Designing a minibinder against a protein-glutamate O-methyltransferase

A leucine in one of the target's loops sits where two helices of a 94-residue minibinder come together. The target is a protein-glutamate O-methyltransferase from Silvanigrellaceae, possibly just one domain of it. All structures and outcomes here are computed, with each substitution's effect inferred from a predicted complex rather than measured.

Target sequence: MHELNDEVFLFFSRFIESEIGIQYNETNRYLLLSRIQNIAKFLNFSDIDSLWKDIKTHGVNESAKSLILDIATNNETSFFRDPHVFDFFKNEFILNIMKNKDKIRIWSAAASTGQEAYSLAMIMSELNEKGLNKSYEIIATDISERVLKQAENGTYSQLEIQRGLPMNLMVKYFDQVSIDNSSLPFYKVKKELSSHIKFMQLNLLNPWHHQGNFDIIFCRNVLIYQSVENKKQIISRFAKMLLPGGYLILGGAESLLQLSNDYDLEVFGNASVHKLKADIVQNI

Starting binder: MTLEELKREYPEVVEYIEKRGLSRIQAAEVLIKKYGVSEEEVKEAFKEMAELSDEELKEIYEKRNGPESFEEFVADLMMAVGILEELDEAEEEE

Folding the sequences together gives this model.
């Protein structure tokens, strides 16, 4: 069951890499297996073998291509992805740790198509409607100008919007729109959220020129593609960008093991988070 | 440390981790950073688990209270083993 046919692996890994640059190797081979299982489910196949037989017979049409690429990325870029992290953000970070701070600076590093940044904005908007009254700014960065344009436009397909986003938030914060003469529904984020987000192209391996003093940095599901040396460099630089007592939030397949001693591990409910140690000198 | 020894020595921690649905690499970080289990012991235990048969892995999976599918559980385990091996290789090149 957990062994993937090499022919199937090579097809999907080459297809996904050629289209969106995500690389699969022996370290993340089983992540690809999980994604192929989800693709089979969405295309109404009972298993990978049935999907593969169909692909060999009929090829990949444009509809299937779009679905494959959306699923290959959406396991990493859904709204409220890993909801435990957002439970920590709302209930422990904003409402408890930051209770006495009037302005919150947030960095969504490697923001992709923007679902993370908009999820954070929705939490802040919901809390502010209930009287929290905190201003906030989200800096959303990614290496790809293409995905940042998509994130800034904030228009999502029905498949994208359905992943992780509760119906009440979808109705509240998104407008249904039409794209050209397409009968396919799309959903555009309302300005009340997008006005809090600044999008900026940034390669994490290059010098960083944006202002530090962040209360919390999200760097999720991108470090797994970096060498250990690059991970250490990036994580060390995040420590310099955080305010005292600030937090670094990683993705589910990521940890700081052997990469940094600048943070204390904390577990809040089902979320694993990293708090900057008090003795770390800041770059403000 | 063997897989059996990890379960026997830290039964409440293993139960805590599995009920919270932490990924295998997140579980490794908790065991090491919070409970003082050595990196070598965690790596050996996870590698031993990854070498189990599908039937043995399904028995472990069925006791777990996570939302993931069996395939996702296996993928997560294999990724954690690969990550831990990558960290050892980088350390050796130092």
């Amino acid at each position: 069951m957990h062994e993937l046919n090499d022919e199937v692996f090579l097809f999907f890994s080459r297809f996904i890499e050629s289209e969106i640059g995500i690389q699969y190797n022996e370290t993340n081979r089983y992540l690809l297996l999980s994604r192929i299982q989800n693709i089979a489910k969405f295309l109404n196949f009972s298993d990978i073998d049935s999907l593969w037989k169909d692909i060999k017979t009929h090829g990949v049409n444009e509809s299937a291509k779009s679905l494959i690429l959306d699923i290959a990325t959406n396991n990493e870029t859904s709204f409220f992805r890993d909801p435990h992290v957002f439970d920590f953000f709302k209930n422990e970070f904003i409402l408890n740790i930051m209770k006495n701070k009037d302005k919150i600076r947030i960095w969504s590093a490697a923001a992709s198509t923007g679902q993370e940044a908009y999820s954070l904005a929705m939490i802040m908007s919901e809390l502010n409607e209930k009287g929290l009254n905190k201003s906030y700014e989200i800096i959303a960065t990614d290496i790809s100008e293409r995905v940042l344009k998509q994130a800034e436009n904030g228009t999502y397909s029905q498949l994208e919007i359905q992943r992780g986003l509760p119906m009440n938030l979808m109705v509240k914060y998104f407008d249904q729109v039409s794209i050209d003469n397409s009968s396919l529904p799309f959903y555009k984020v309302k300005k009340e959220l997008s006005s809090h987000i600044k999008f900026m192209q940034l390669n994490l391996l290059n010098p960083w020129h944006h202002q530090g003093n962040f209360d919390i940095i999200f760097c999720r599901n991108v470090l797994i593609y970096q060498s250990v040396e690059n991970k250490k460099q990036i994580i060390s630089r995040f420590a310099k960008m955080l305010l005292p007592g600030g937090y670094l939030i990683l993705g589910g397949a990521e940890s700081l093991l052997q990469l940094s001693n600048d943070y204390d591990l904390e577990v809040f409910g089902n979320a694993s988070v990293h708090k900057l140690k008090a003795d770390i000198v800041q770059n403000i | 440390m063997t897989l059996e020894e990890l379960k026997r020595e830290y039964p409440e921690v293993v139960e805590y981790i599995e009920k919270r649905g932490l990924s295998r690499i997140q579980a490794a970080e908790v065991l090491i950073k919070k409970y003082g289990v050595s990196e070598e012991e965690v790596k050996e235990a996870f590698k031993e688990m990854a070498e189990l048969s599908d039937e043995e892995l399904k028995e472990i999976y069925e006791k777990r209270n996570g939302p993931e599918s069996f395939e996702e559980f296996v993928a997560d385990l294999m990724m954690a083993v690969g990550i831990l091996e990558e960290l050892d290789e980088a350390e050796e090149e130092e």

That leucine is the target's Leu257. Substitutions are always in the binder, and each mutant is compared with the working design, the best so far, which at first is the starting binder.

1. Binder Glu39, in helix 4, lies against the target's Gln258 and hydrogen-bonds to it. If the working design acquires E39M, which way does predicted binding move? Probably nowhere, and Glu39 stays. Methionine still touches Gln258 without the hydrogen bond, while binder Glu86 and Leu87 lose contact with target Val228. The hydrogen bond appears dispensable.

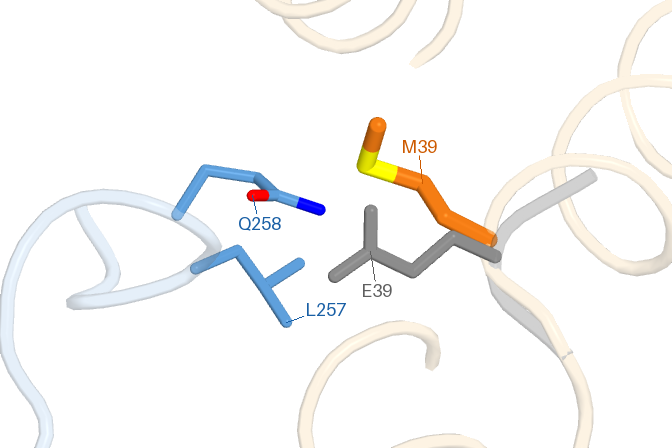
E39M beside target Leu257 and Gln258, with the old side chain gray, the new one orange and the target's residues blue. Dashes in these pictures mark polar contacts in a single prediction; the description keeps to bonds found in a majority of the models.

2. Binder Ile32, in helix 3, rests on the target's Leu257. Is I32W predicted to be beneficial, detrimental or neutral? Strongly detrimental, so it is dropped. Tryptophan still meets Leu257, and binder Tyr16 and Glu91 gain contacts with target Val267 and Gln258. The contacts do not explain the loss, though the large ring may fit poorly where a compact, branched side chain sat.

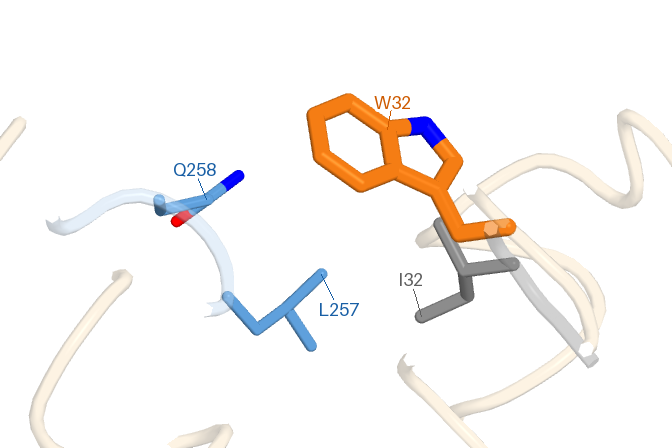
I32W near target Leu257 and Gln258.

3. The same two binder residues, Ile32 on target Leu257 and Glu39 on target Gln258, now change together. Is I32M/E39N a help, a hindrance or neither for predicted binding? A hindrance, and neither substitution is kept. Met32 still touches Leu257, but Asn39 has no lasting contact. Binder Glu91 picks up Gln258, while Glu86, Leu87 and Ala90 all leave target Val228. Asparagine may be too short, or methionine a poorer fit than isoleucine; the pair cannot tell us which.

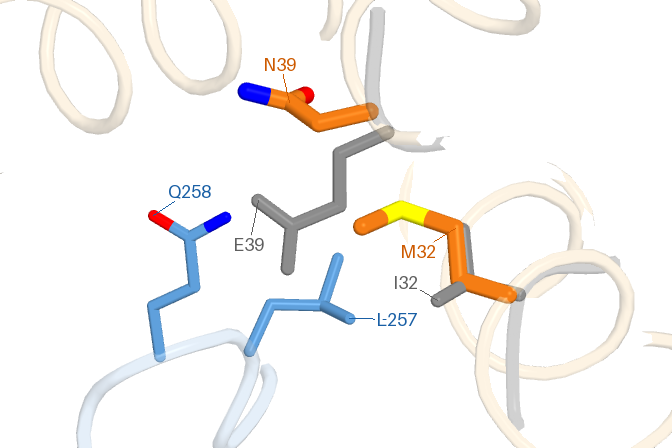
I32M/E39N with target Leu257 and Gln258.

4. Binder Arg20, in a loop, touches the target's Gly269 and hydrogen-bonds to its backbone. Does R20Q outperform the working design in predicted binding? No, they perform alike, and Arg20 remains. Glutamine only grazes target Gly269 and Asn270, and binder Leu87 loses target Val228. The arginine's hydrogen bond seems to contribute little.

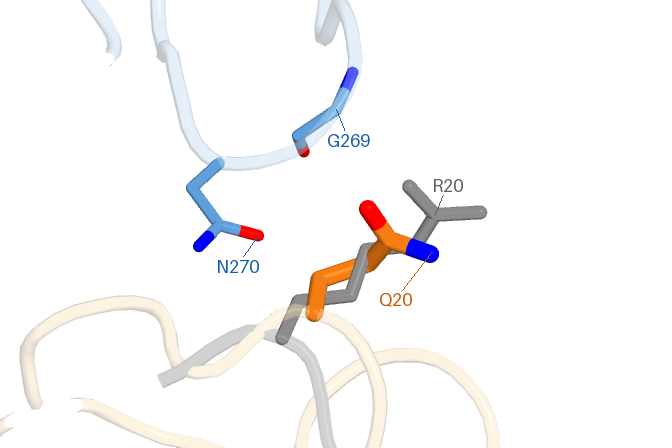
R20Q next to target Gly269 and Asn270.

5. Binder Glu29, in helix 3, nestles among the target's Ser255, Leu257, Leu265 and His274, hydrogen-bonding to His274 and the backbone of Leu256. Binder Lys33, a turn along, touches Leu265. With E29K/K33R, would the modelled complex be more or less stable? Much less stable, and the mutant is discarded. The binder can no longer be placed reliably. Lysine cannot accept hydrogen bonds as a carboxylate does, which makes E29K the likelier cause, although K33R may contribute.

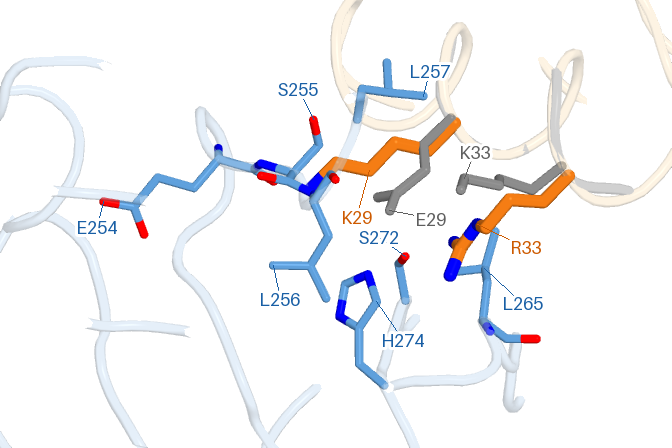
E29K/K33R laid onto the earlier design's pose, with target residues including Ser255, Leu256, Leu257, Leu265 and His274.

6. Binder Met78, in helix 6, has no persistent contact with the target. Suppose the working design takes M78F: where does predicted binding go? It stays about flat, so Met78 is retained. Phenylalanine finds no steady partner either, which probably explains the indifference.

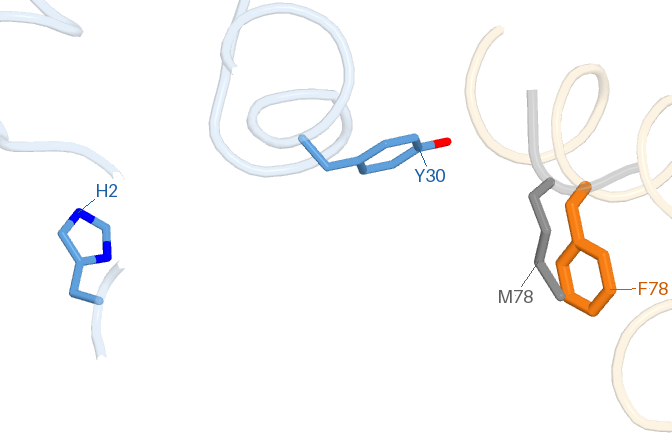
M78F with target His2 and Tyr30.

7. Binder Glu39 hydrogen-bonds to the target's Gln258, while Glu68, in a binder loop, has no regular partner on the target. Which word suits the prediction for E39Y/E68D: beneficial, detrimental or neutral? Beneficial, and this mutant becomes the working design. Tyr39 lies against Gln258, Asp68 stays out of contact, and binder Leu87 gains target Leu259. A flat ring may cover the glutamine better than glutamate or methionine does, but neither substitution is tested alone, so the credit belongs to the pair.

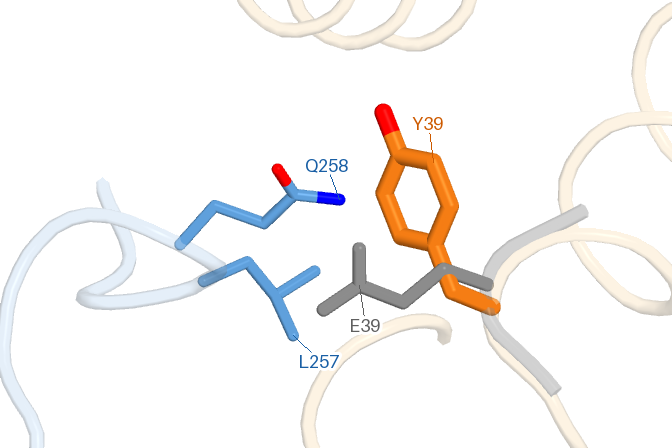
E39Y beside target Leu257 and Gln258.

8. Binder Ile25, in helix 3, sits against the target's Ala253 and Glu254. Binder Glu86, in helix 6, touches target Val228 and forms a salt bridge with Lys231. What is the verdict on I25N/E86M for predicted binding: help, hindrance or neither? A severe hindrance, so both are rejected. The binder's position becomes too uncertain to read contacts from. One substitution makes a hydrophobic contact polar and the other removes a charge pair, and either or both could be responsible.

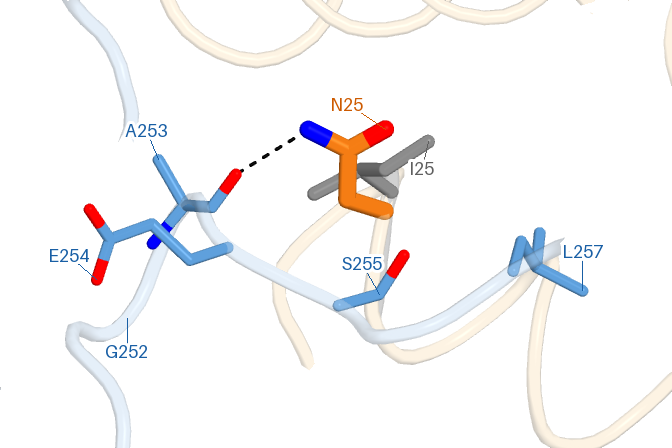
I25N with target Gly252, Ala253, Glu254, Ser255 and Leu257.

9. Binder Ser23, in the loop before helix 3, hydrogen-bonds to the backbone of the target's Gly252, and binder Glu29 bonds to target Leu256 and His274. Is S23V/E29K expected to bind better than the working design? No, it does far worse and is set aside. No dependable arrangement of the complex emerges. E29K is shared with mutant 5, which strengthens the suspicion against it without isolating it, since valine also lacks serine's hydrogen-bonding hydroxyl.

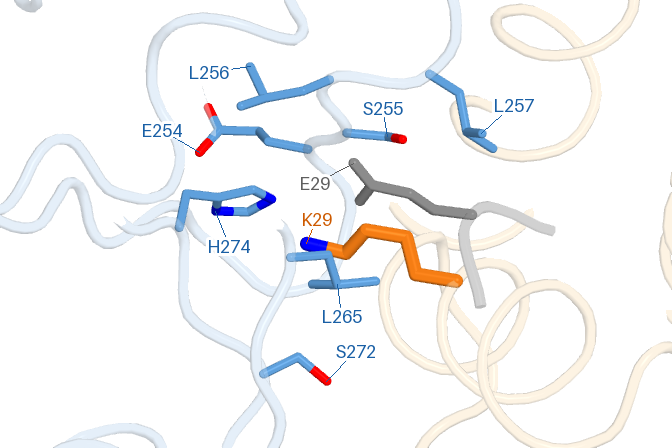
E29K among target residues including Ser255, Leu256, Leu257, Leu265 and His274.

10. Binder Tyr39 rests on the target's Gln258, and in the current working design binder Met78 touches target Tyr30. If Y39F/M78F goes in, is the predicted complex more or less stable? About equally stable, so the working design stands. Each phenylalanine keeps its predecessor's partner. Unless the two effects cancel, the tyrosine hydroxyl is unnecessary and position 78 accepts either hydrophobic side chain.

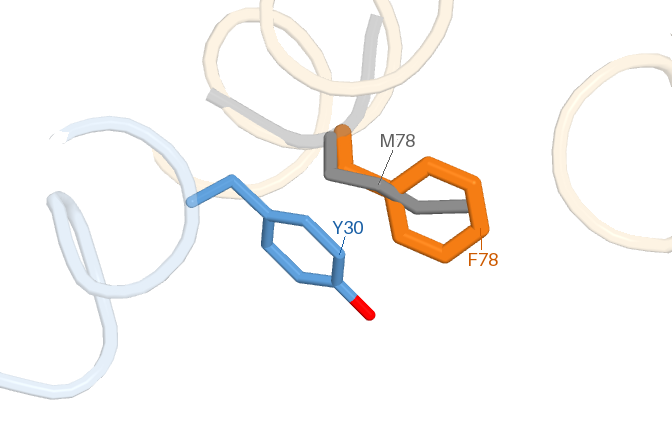
M78F beside target Tyr30.

11. Binder Arg24, in helix 3, makes no sustained contact with the target. Which direction does R24M send predicted binding? Upward, most likely, and it joins E39Y/E68D in the working design. Met24 does not engage the target either. Binder Leu22 gains target Asn270, while the salt bridge between binder Glu86 and target Lys231 disappears. The contacts offer no clear explanation; methionine may act indirectly, by settling the helix and the loop before it.

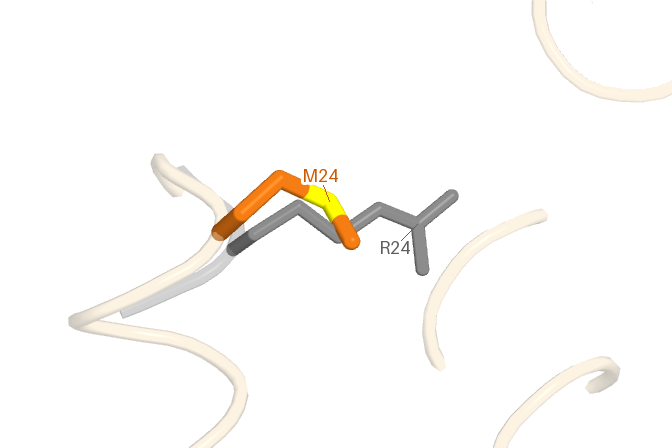
R24M, with no target residue close enough to be drawn.

12. Binder Ile32 rests on the target's Leu257, while binder Lys33 now only brushes target Leu256, Leu257, Ser260 and Leu265. Does the prediction make I32F/K33S beneficial, detrimental or neutral? Detrimental, and the pair is not carried forward. Phe32 keeps Leu257 and Ser33 touches Leu265. Binder Tyr39 gains Leu257 as Leu87 loses it. Every mutant that replaces Ile32 fares worse, suggesting that its shape matters, though K33S may share the blame here.

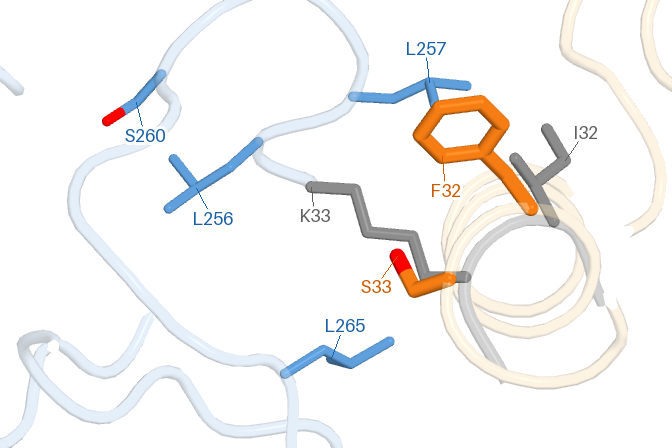
I32F/K33S with target Leu256, Leu257, Ser260 and Leu265.

13. Binder Glu72, in helix 6, just skims the target's Ser34 and Asn38. Would E72D help or hinder predicted binding? Neither, really, so Glu72 stays. Aspartate hydrogen-bonds to target Ser34, but binder Met79 loses target Ile224. The gain and loss may offset each other, or both may be minor.

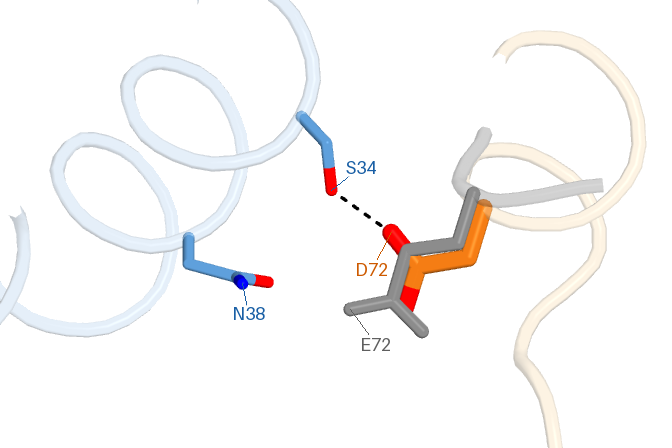
E72D near target Ser34 and Asn38.

14. Binder Arg20 by now makes only glancing contact with the target's Gly269 and Asn270. Does R20N beat the working design at predicted binding? No, the two are about level, and it is not adopted. Asparagine has no steady target contact, and binder Glu94 loses its salt bridge with target Lys232. As with glutamine earlier, little seems to depend on this side chain.

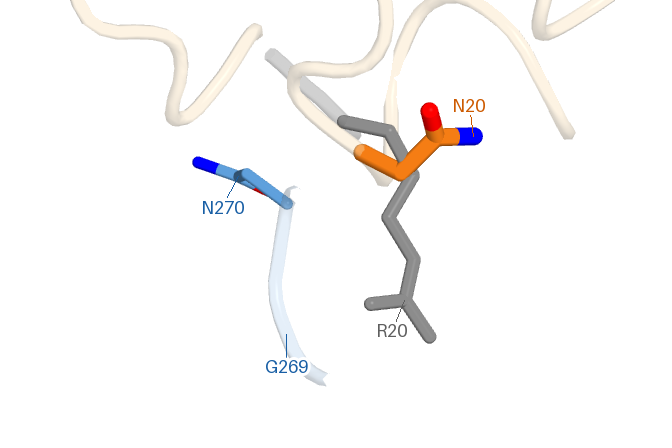
R20N with target Gly269 and Asn270.

The best design overall is mutant 11, carrying R24M/E39Y/E68D. It is predicted to bind better than the starting binder, with a confidently modelled interface.

Final binder: MTLEELKREYPEVVEYIEKRGLSMIQAAEVLIKKYGVSYEEVKEAFKEMAELSDEELKEIYEKRNGPDSFEEFVADLMMAVGILEELDEAEEEE

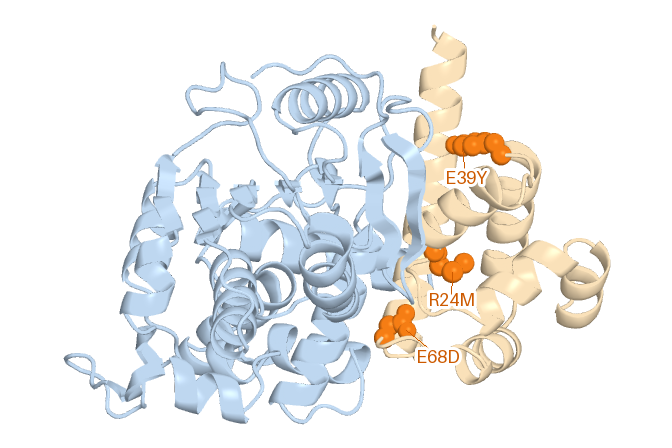
The whole final complex, with the target pale blue, the binder pale orange and the side chains that differ from the start as orange spheres.

What does this target want from a binder? The predictions favor helix 3 lying along the target loop from Gly252 to Leu257. They favor a carboxylate at binder position 29 for target His274 and the Leu256 backbone, and isoleucine at 32 against Leu257. Binder Ser23 and Ile25 also look worth keeping, although the evidence for them, as for Glu29, comes from paired substitutions.

An aromatic ring at binder position 39 appears to suit target Gln258, in designs that also carry Asp68, and methionine is favored over arginine at 24 despite making no steady contact. Helix 6 supplies further hydrophobic surface, with binder Met78 on target Tyr30, Met79 on Leu31 and Ile224, and Leu87 on Val228, Leu257 and Leu259. Binder positions 20, 72 and 78 tolerate the replacements tried. The predictions argue against tryptophan at 32 and, less directly, against other replacements there, lysine at 29 and the pair I25N/E86M.